# Fitting a helical minibinder to a YbjN domain

A protein surface that mixes aromatic rings with charged groups poses an awkward chemical problem. A binder has to cover the rings with side chains of matching shape, while leaving nearby charges either in water or beside a suitable partner. The target here, a YbjN domain-containing protein from Alphaproteobacteria, offered such a surface, spread over helices and loops.

Target sequence: MDRQFRLHNDDLFEDADALDTVEAVLSADSRAYERLDEEVHFAAAMTYCDLHGVFVAREDAPSLALSLIFDLKAPRLRRGDITALLALLNEALWLGHFELSSDDNALSWRVVVPLIGRSGPEPAEVAAILAAGVEACERFYPAFNFLLWAGKTPEEAAQAALFETAGEA

Starting minibinder, 81 residues long: SSDLTEEEAEDMAGEEASFLKRFAEENGGDPEARELLARAEKALATGESKAFLADKDNIKLIERVLRKEVRLLGEARRKKR

Predicted structure:
Amino acid sequence: MDRQFRLHNDDLFEDADALDTVEAVLSADSRAYERLDEEVHFAAAMTYCDLHGVFVAREDAPSLALSLIFDLKAPRLRRGDITALLALLNEALWLGHFELSSDDNALSWRVVVPLIGRSGPEPAEVAAILAAGVEACERFYPAFNFLLWAGKTPEEAAQAALFETAGEA
Amino acid sequence: SSDLTEEEAEDMAGEEASFLKRFAEENGGDPEARELLARAEKALATGESKAFLADKDNIKLIERVLRKEVRLLGEARRKKR
Repeated sequence: MDRQFRLHNDDLFEDADALDTVEAVLSADSRAYERLDEEVHFAAAMTYCDLHGVFVAREDAPSLALSLIFDLKAPRLRRGDITALLALLNEALWLGHFELSSDDNALSWRVVVPLIGRSGPEPAEVAAILAAGVEACERFYPAFNFLLWAGKTPEEAAQAALFETAGEA
Repeated sequence: SSDLTEEEAEDMAGEEASFLKRFAEENGGDPEARELLARAEKALATGESKAFLADKDNIKLIERVLRKEVRLLGEARRKKR
């Protein structure tokens, strides 16, 4: 049996859909979202730009992933500098990591939470993951701007963002 | 290498100039942020965003405004703790 028979199993709490919890958290935060199969899409506003958020659930390797995708494409010629910056910033993150898509040079923050041995994520856990991701994006987005538009090296850009507000990974 | 047409490069630079307007607006009491805002607005209106971002004096102004914004963000985050 797969997840299409959920109505038959609705009396088993261990079969709760992880994305149902995600939707409940987003609704409680008054966020519009769209569910497409095993993905829940939403928008998150930052001071400087909007983020496209995607929660993805997997059943075969039970997990919930969150990606927060910047409205910014890395220039192809700057990819090496950007990846060097990401390595420095990721050392400071307590949760998740920044990554650069090989397909379209989109910059994002991503985390994966394993759900093996659990019926699903807790609502507070989903909320904390989302808050941590938005906070990381808000805090460190200026580093990319220093690198790209203020003539800074990856080390200088990371320093400009990291040492104003001490954080630990 | 560059695969972009001149128009595509200008459109991408325009999106970046618009983003820098948002940075400048968050610190609108600062004279340098207001100057950056004015330069970004002019570049967008005249289709000269690529030149605006490449200009050495603009790069230095952008850095100074960014450092002020980062300081303000750090102060706000410390106050929430």

Each round made one replacement in the binder and compared the result with the baseline, the best design up to that point. All structures and outcomes below are computational predictions, and none has been checked by experiment.

## 1. L66Q

Binder residue L66, in helix 4, lay against the target's N145 and F146. Replacing it with glutamine was predicted to be strongly deleterious. The variant could not be placed reliably on the target, so its contacts were unknown. A polar amide probably made a poor substitute for leucine's hydrocarbon beside an aromatic ring. The starting design remained the baseline.

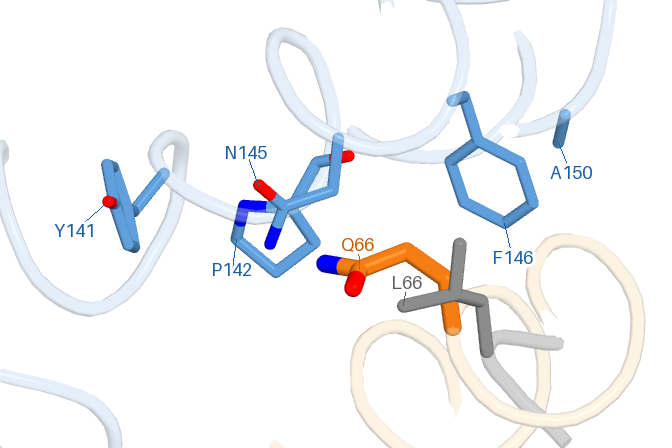
L66Q, with the old side chain in gray, the new one in orange, and target residues including N145 and F146 in blue. Each close-up shows one of several predicted models, with close polar atoms joined by dashes; the text goes by what most predictions agree on, which may be fewer bonds.

## 2. E69N

E69N shortened a helix 4 side chain that just grazed the target's Y48, and removed its charge. Computed binding went down sharply, and glutamate stayed. No dependable model of the complex emerged. So faint a starting contact hardly explained the loss, though asparagine may have been too short and polar to reach usefully toward the tyrosine.

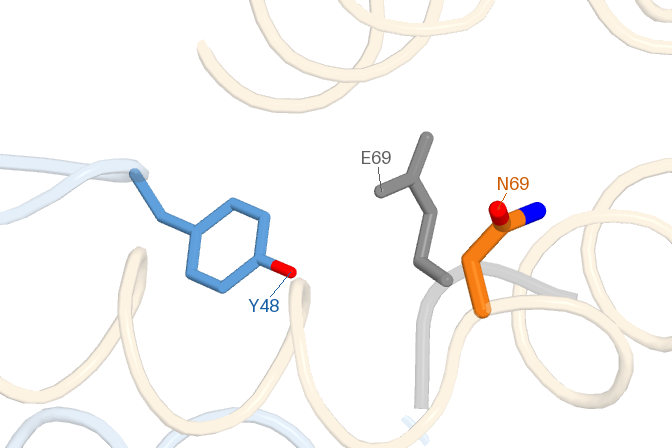
E69N beside the target's Y48.

## 3. I59Q

Earlier in helix 4, I59 rested on the target's A150. Glutamine here was predicted to diminish binding and was not kept. The binder's placement became uncertain, but one possibility is that a longer, more flexible side chain fitted poorly against the small alanine.

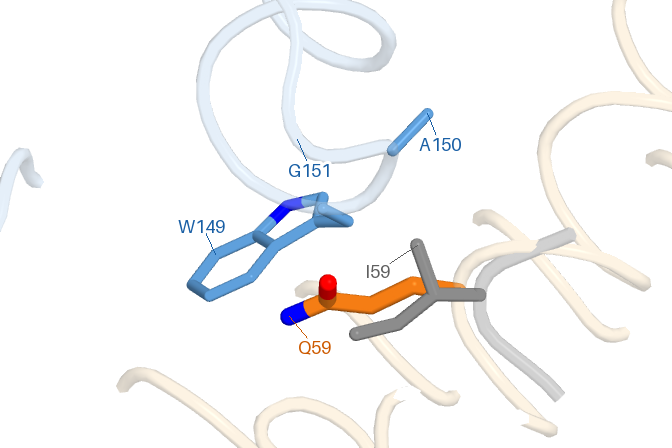
I59Q with target residues W149, A150 and G151.

## 4. D3A

D3A removed a negative charge from the binder's N-terminal loop, where aspartate had no lasting contact with the target. The replacement was predicted to be neutral, leaving the baseline unchanged. Alanine found no partner either, and although the binder's neighboring L4 settled against the target's L77, that contact apparently added little.

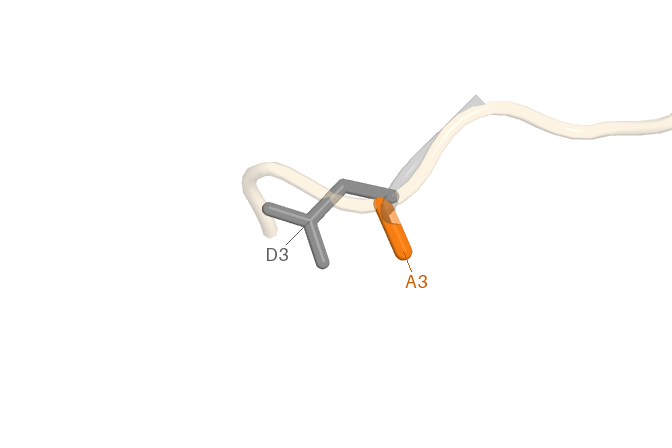
D3A, with no target residue near enough to be shown.

## 5. R67E

R67 in helix 4 leaned on the target's F146, with its positive charge close to that of the target's K152. Reversing the charge with R67E gave a predicted loss, so arginine was retained. There was no trustworthy structure to inspect. Charge alone would have favored glutamate, which suggests that arginine's long side chain was worth more against the ring than the repulsion cost.

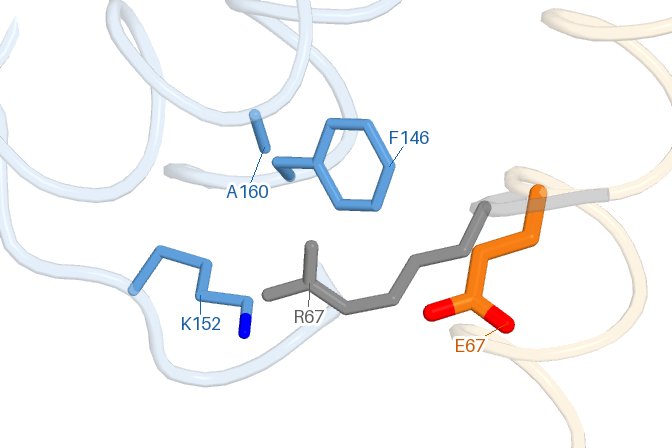
R67E among target residues F146, K152 and A160.

## 6. E26R

E26R reversed a charge in helix 1, where glutamate only brushed the target's T47 and Y48. It was predicted to boost binding and became part of the baseline. R26 lay along the target's Y48 and C49 and formed a salt bridge with its D50, while the binder's R22 gained a salt bridge to the target's D71. Arginine probably suited this loop by offering both surface for the tyrosine and a positive charge for the aspartate.

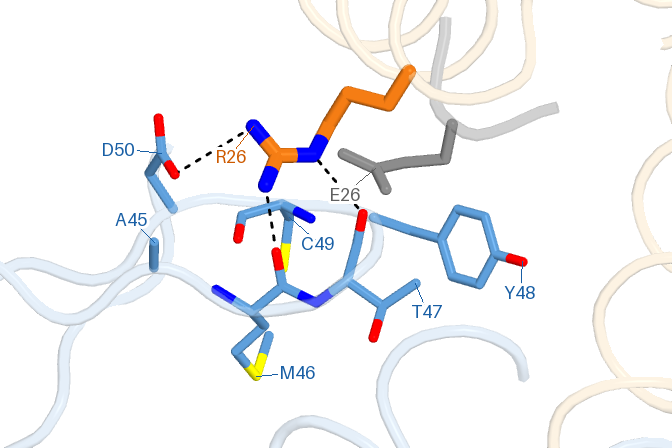
E26R alongside the target stretch from A45 to D50.

## 7. L66Q

L66Q was tried again, now on the baseline carrying E26R, where leucine still touched the target's N145 and F146. The result was a large predicted loss, and L66 stayed. As before, no reliable bound arrangement was found. The added salt bridges apparently could not make up for disturbing this hydrophobic contact.

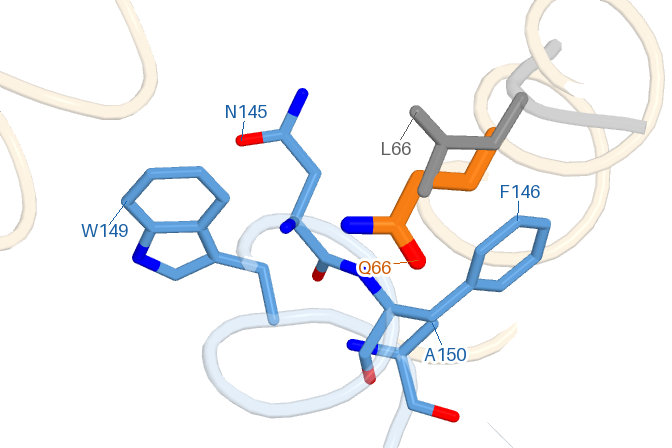
L66Q with target residues N145, F146, W149 and A150.

## 8. R67S

R67S put a small, uncharged residue in place of the arginine that met the target's F146 near K152. This was predicted to be deleterious and was discarded. The variant's contacts could not be assigned with confidence. Both serine and glutamate removed the like-charge pairing and both fared worse, pointing to lost packing on the ring as the likely shared cause.

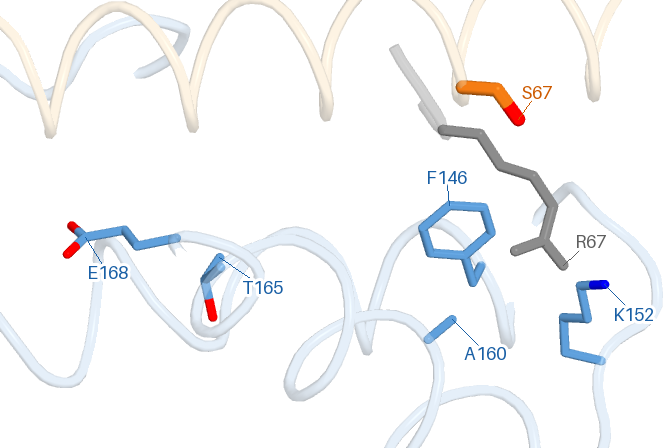
R67S near target residues including F146, K152 and T165.

## 9. I59L

I59L exchanged the isoleucine resting on the target's A150 for its isomer. Computed binding fell steeply, so the baseline kept I59. The model gave no clear placement for the variant. Leucine is similarly hydrophobic but branches one carbon farther from the backbone, so shape probably mattered here more than greasiness alone.

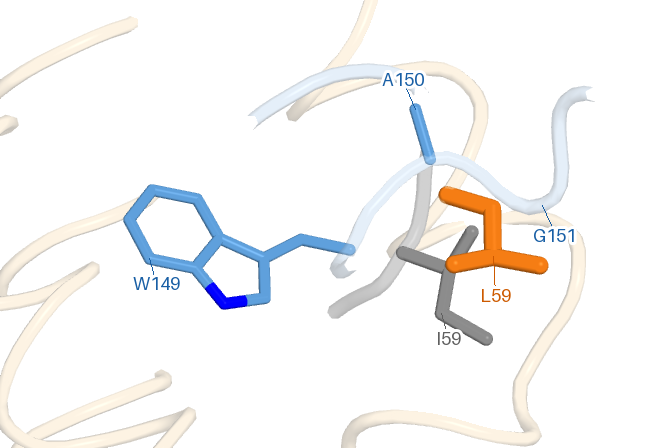
I59L next to the target's W149, A150 and G151.

## 10. E32R

In helix 2, E32 made no persistent contact with the target. Its replacement by arginine left computed binding about level and was not adopted. R32 was similarly unengaged. Elsewhere, binder R26 gained a hydrogen bond to the backbone of target C49, while binder F19 and F23 lost their respective contacts with target N145 and Y48, changes that may have offset one another.

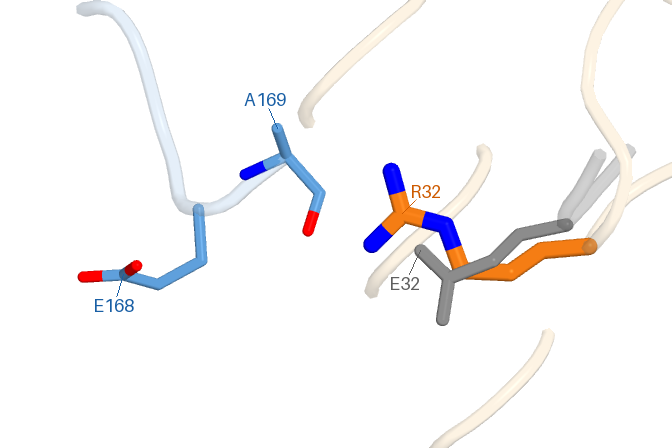
E32R with the target's E168 and A169.

## 11. A40V

A40V added bulk at another helix 2 position with no regular partner on the target. It was predicted to be neutral, and alanine stayed. Valine did not engage the target either, which probably explains the indifference. The binder's F19 slipped off the target's N145 at no evident cost.

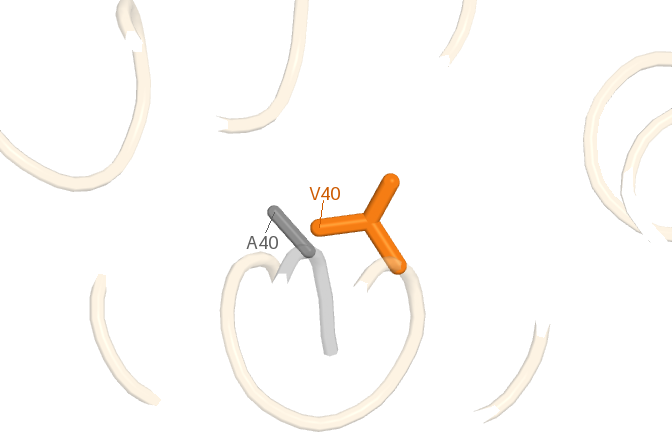
A40V, with no target residue within drawing range.

## 12. L53M

L53, in helix 3, made glancing contact with the target's W149. Methionine in its place brought neither a predicted gain nor a loss, and the baseline stood. M53 did sit against the tryptophan, but binder E16 lost its hydrogen bond to that residue and binder F23 parted from target Y48. The new packing may simply have been traded for the old interactions.

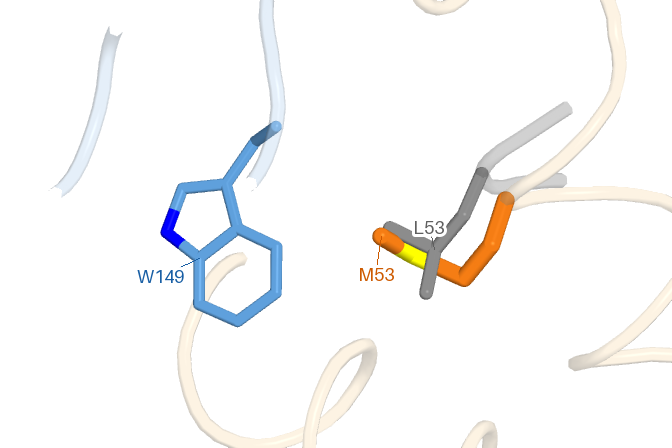
L53M beside the target's W149.

## 13. E69M

In the current baseline, E69 of helix 4 rested against the target's Y48. E69M was predicted to be strongly beneficial and joined E26R in the baseline.

Methionine touched the target's Y48, Y141 and P142, and the binder's L73 also came to lie on that proline. Binder E16 gave up its hydrogen bond to target W149, and binder F19 and F23 left target N145 and Y48. A flexible, nonpolar chain probably suited this cluster of rings better than a carboxylate, which is costly to take out of water. That reading also fits round 2, since asparagine offered neither the reach nor the hydrophobic surface.

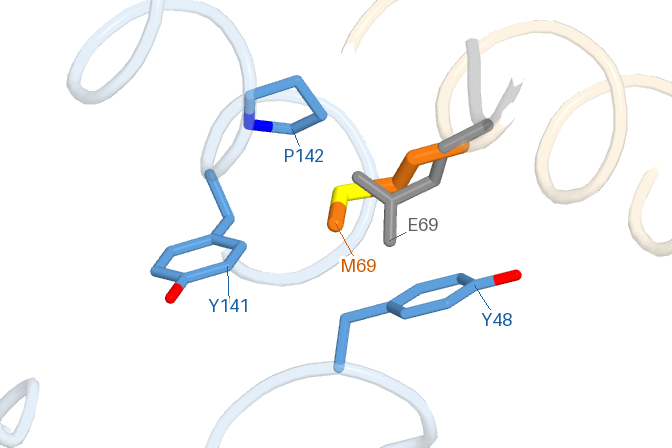
E69M among the target's Y48, Y141 and P142.

## 14. L4A

L4A trimmed a leucine in the binder's N-terminal loop that lay on the target's L77. Computed binding was essentially unchanged, and the replacement was not carried forward. Alanine no longer held any stable contact, suggesting, as in round 4, that this leucine pairing contributed little.

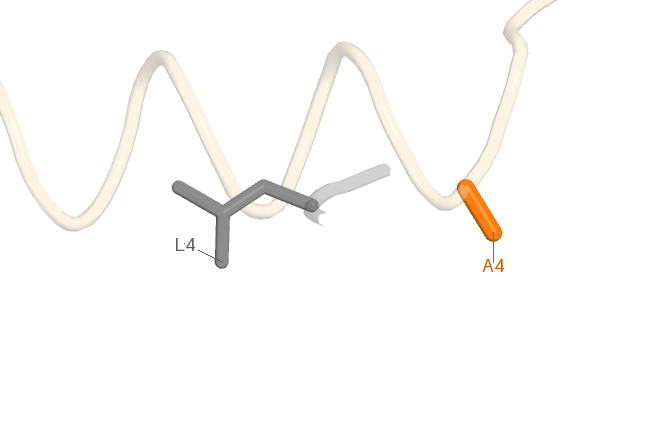
L4A, with no target residue close enough to appear.

## 15. S1V

The binder's first residue, S1, only skimmed the target's L77. Valine there was predicted to make no real difference, so serine remained. V1 had no consistent contact, perhaps because a chain end is too mobile to hold a hydrophobic group in place.

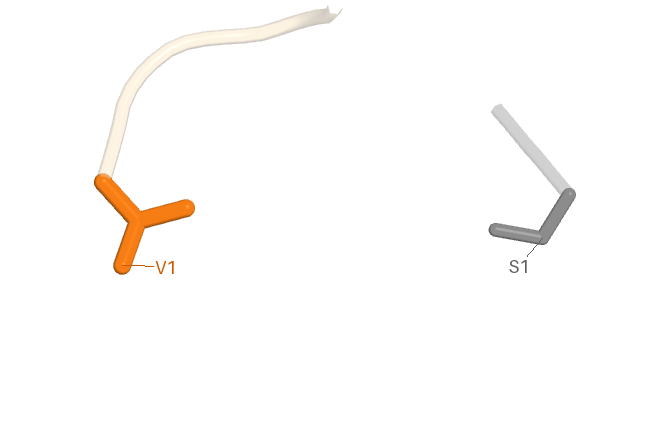
S1V, with no target residue near enough to be drawn.

## 16. I59P

I59P placed proline at the early helix 4 position that touched the target's A150. The replacement was predicted to be neutral, and isoleucine stayed in the baseline.

Proline preserved the contact with that alanine. In binder helix 1, E8 met target L77 and both M12 and E15 met target W149, while F19 and L20 left the tryptophan and F19 also left target L72. Proline is often tolerated near the start of a helix. Like isoleucine, it keeps nonpolar bulk close to the backbone, which may be why it fitted where leucine and glutamine did not.

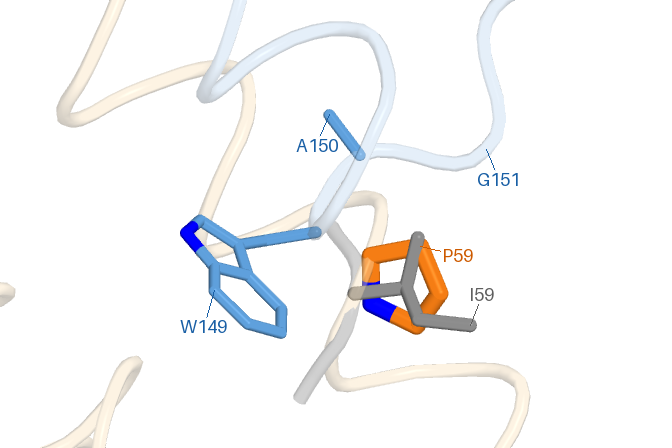
I59P with the target's W149, A150 and G151.

## 17. F19H

F19, in helix 1, touched the target's D71, L72, Y141 and W149. With the smaller, more polar ring of histidine there, computed binding went up, and F19H entered the baseline.

The binder shifted on the target, leaving H19 against target C49 and W149. Binder L4 and E8 reached target P75, and E8 hydrogen-bonded to the backbone of target R76. In exchange, binder L20 left target W149, binder F23 left target Y141, and binder R26 lost a hydrogen bond to the backbone of target M46. Histidine may have suited this partly polar patch better, but with so much movement no single contact explained the gain.

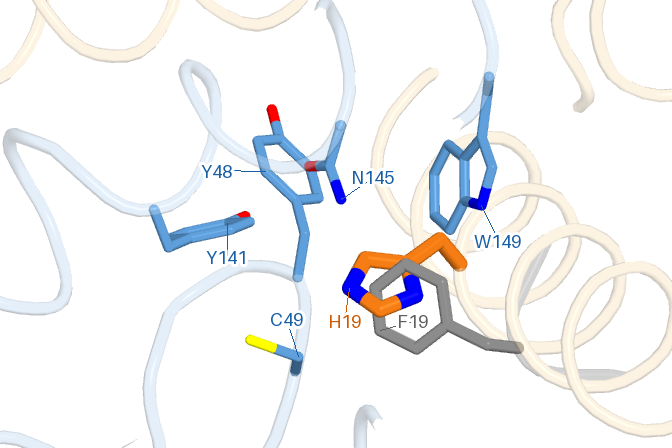
F19H with target residues Y48, C49, Y141, N145 and W149.

## What this target wants from a binder

The best design combined E26R, E69M and F19H. It showed a large predicted gain over the start, and its interface was modelled with confidence.

Final sequence: SSDLTEEEAEDMAGEEASHLKRFAERNGGDPEARELLARAEKALATGESKAFLADKDNIKLIERVLRKMVRLLGEARRKKR

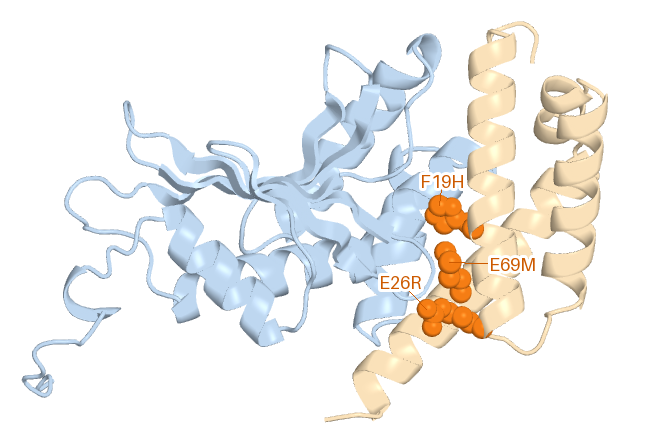
The final complex, with the target in pale blue, the binder in pale orange, and the side chains introduced by F19H, E26R and E69M as orange spheres.

The predictions favored a largely nonpolar face on binder helix 4. That meant leucine at 66 against the target's N145, F146 and W149, and a long hydrophobic side chain such as methionine at 69 against its Y48, Y141 and P142. Position 67 did best with arginine lying on target F146, despite the nearby lysine. Position 59 called for compact bulk against target A150, supplied by isoleucine or proline.

On binder helix 1, the predictions favored histidine over phenylalanine at 19, and arginine at 26 beside the target's T47 and Y48. In the final model the salt bridge to target D50 belonged to binder R22, so positive charge near this loop may matter more than any fixed pairing.

The replacements to avoid, by these predictions, were glutamine at 66, asparagine at 69, glutamate or serine at 67, and leucine or glutamine at 59. Those tried at the binder's N-terminus and in helices 2 and 3 left computed binding about where it was.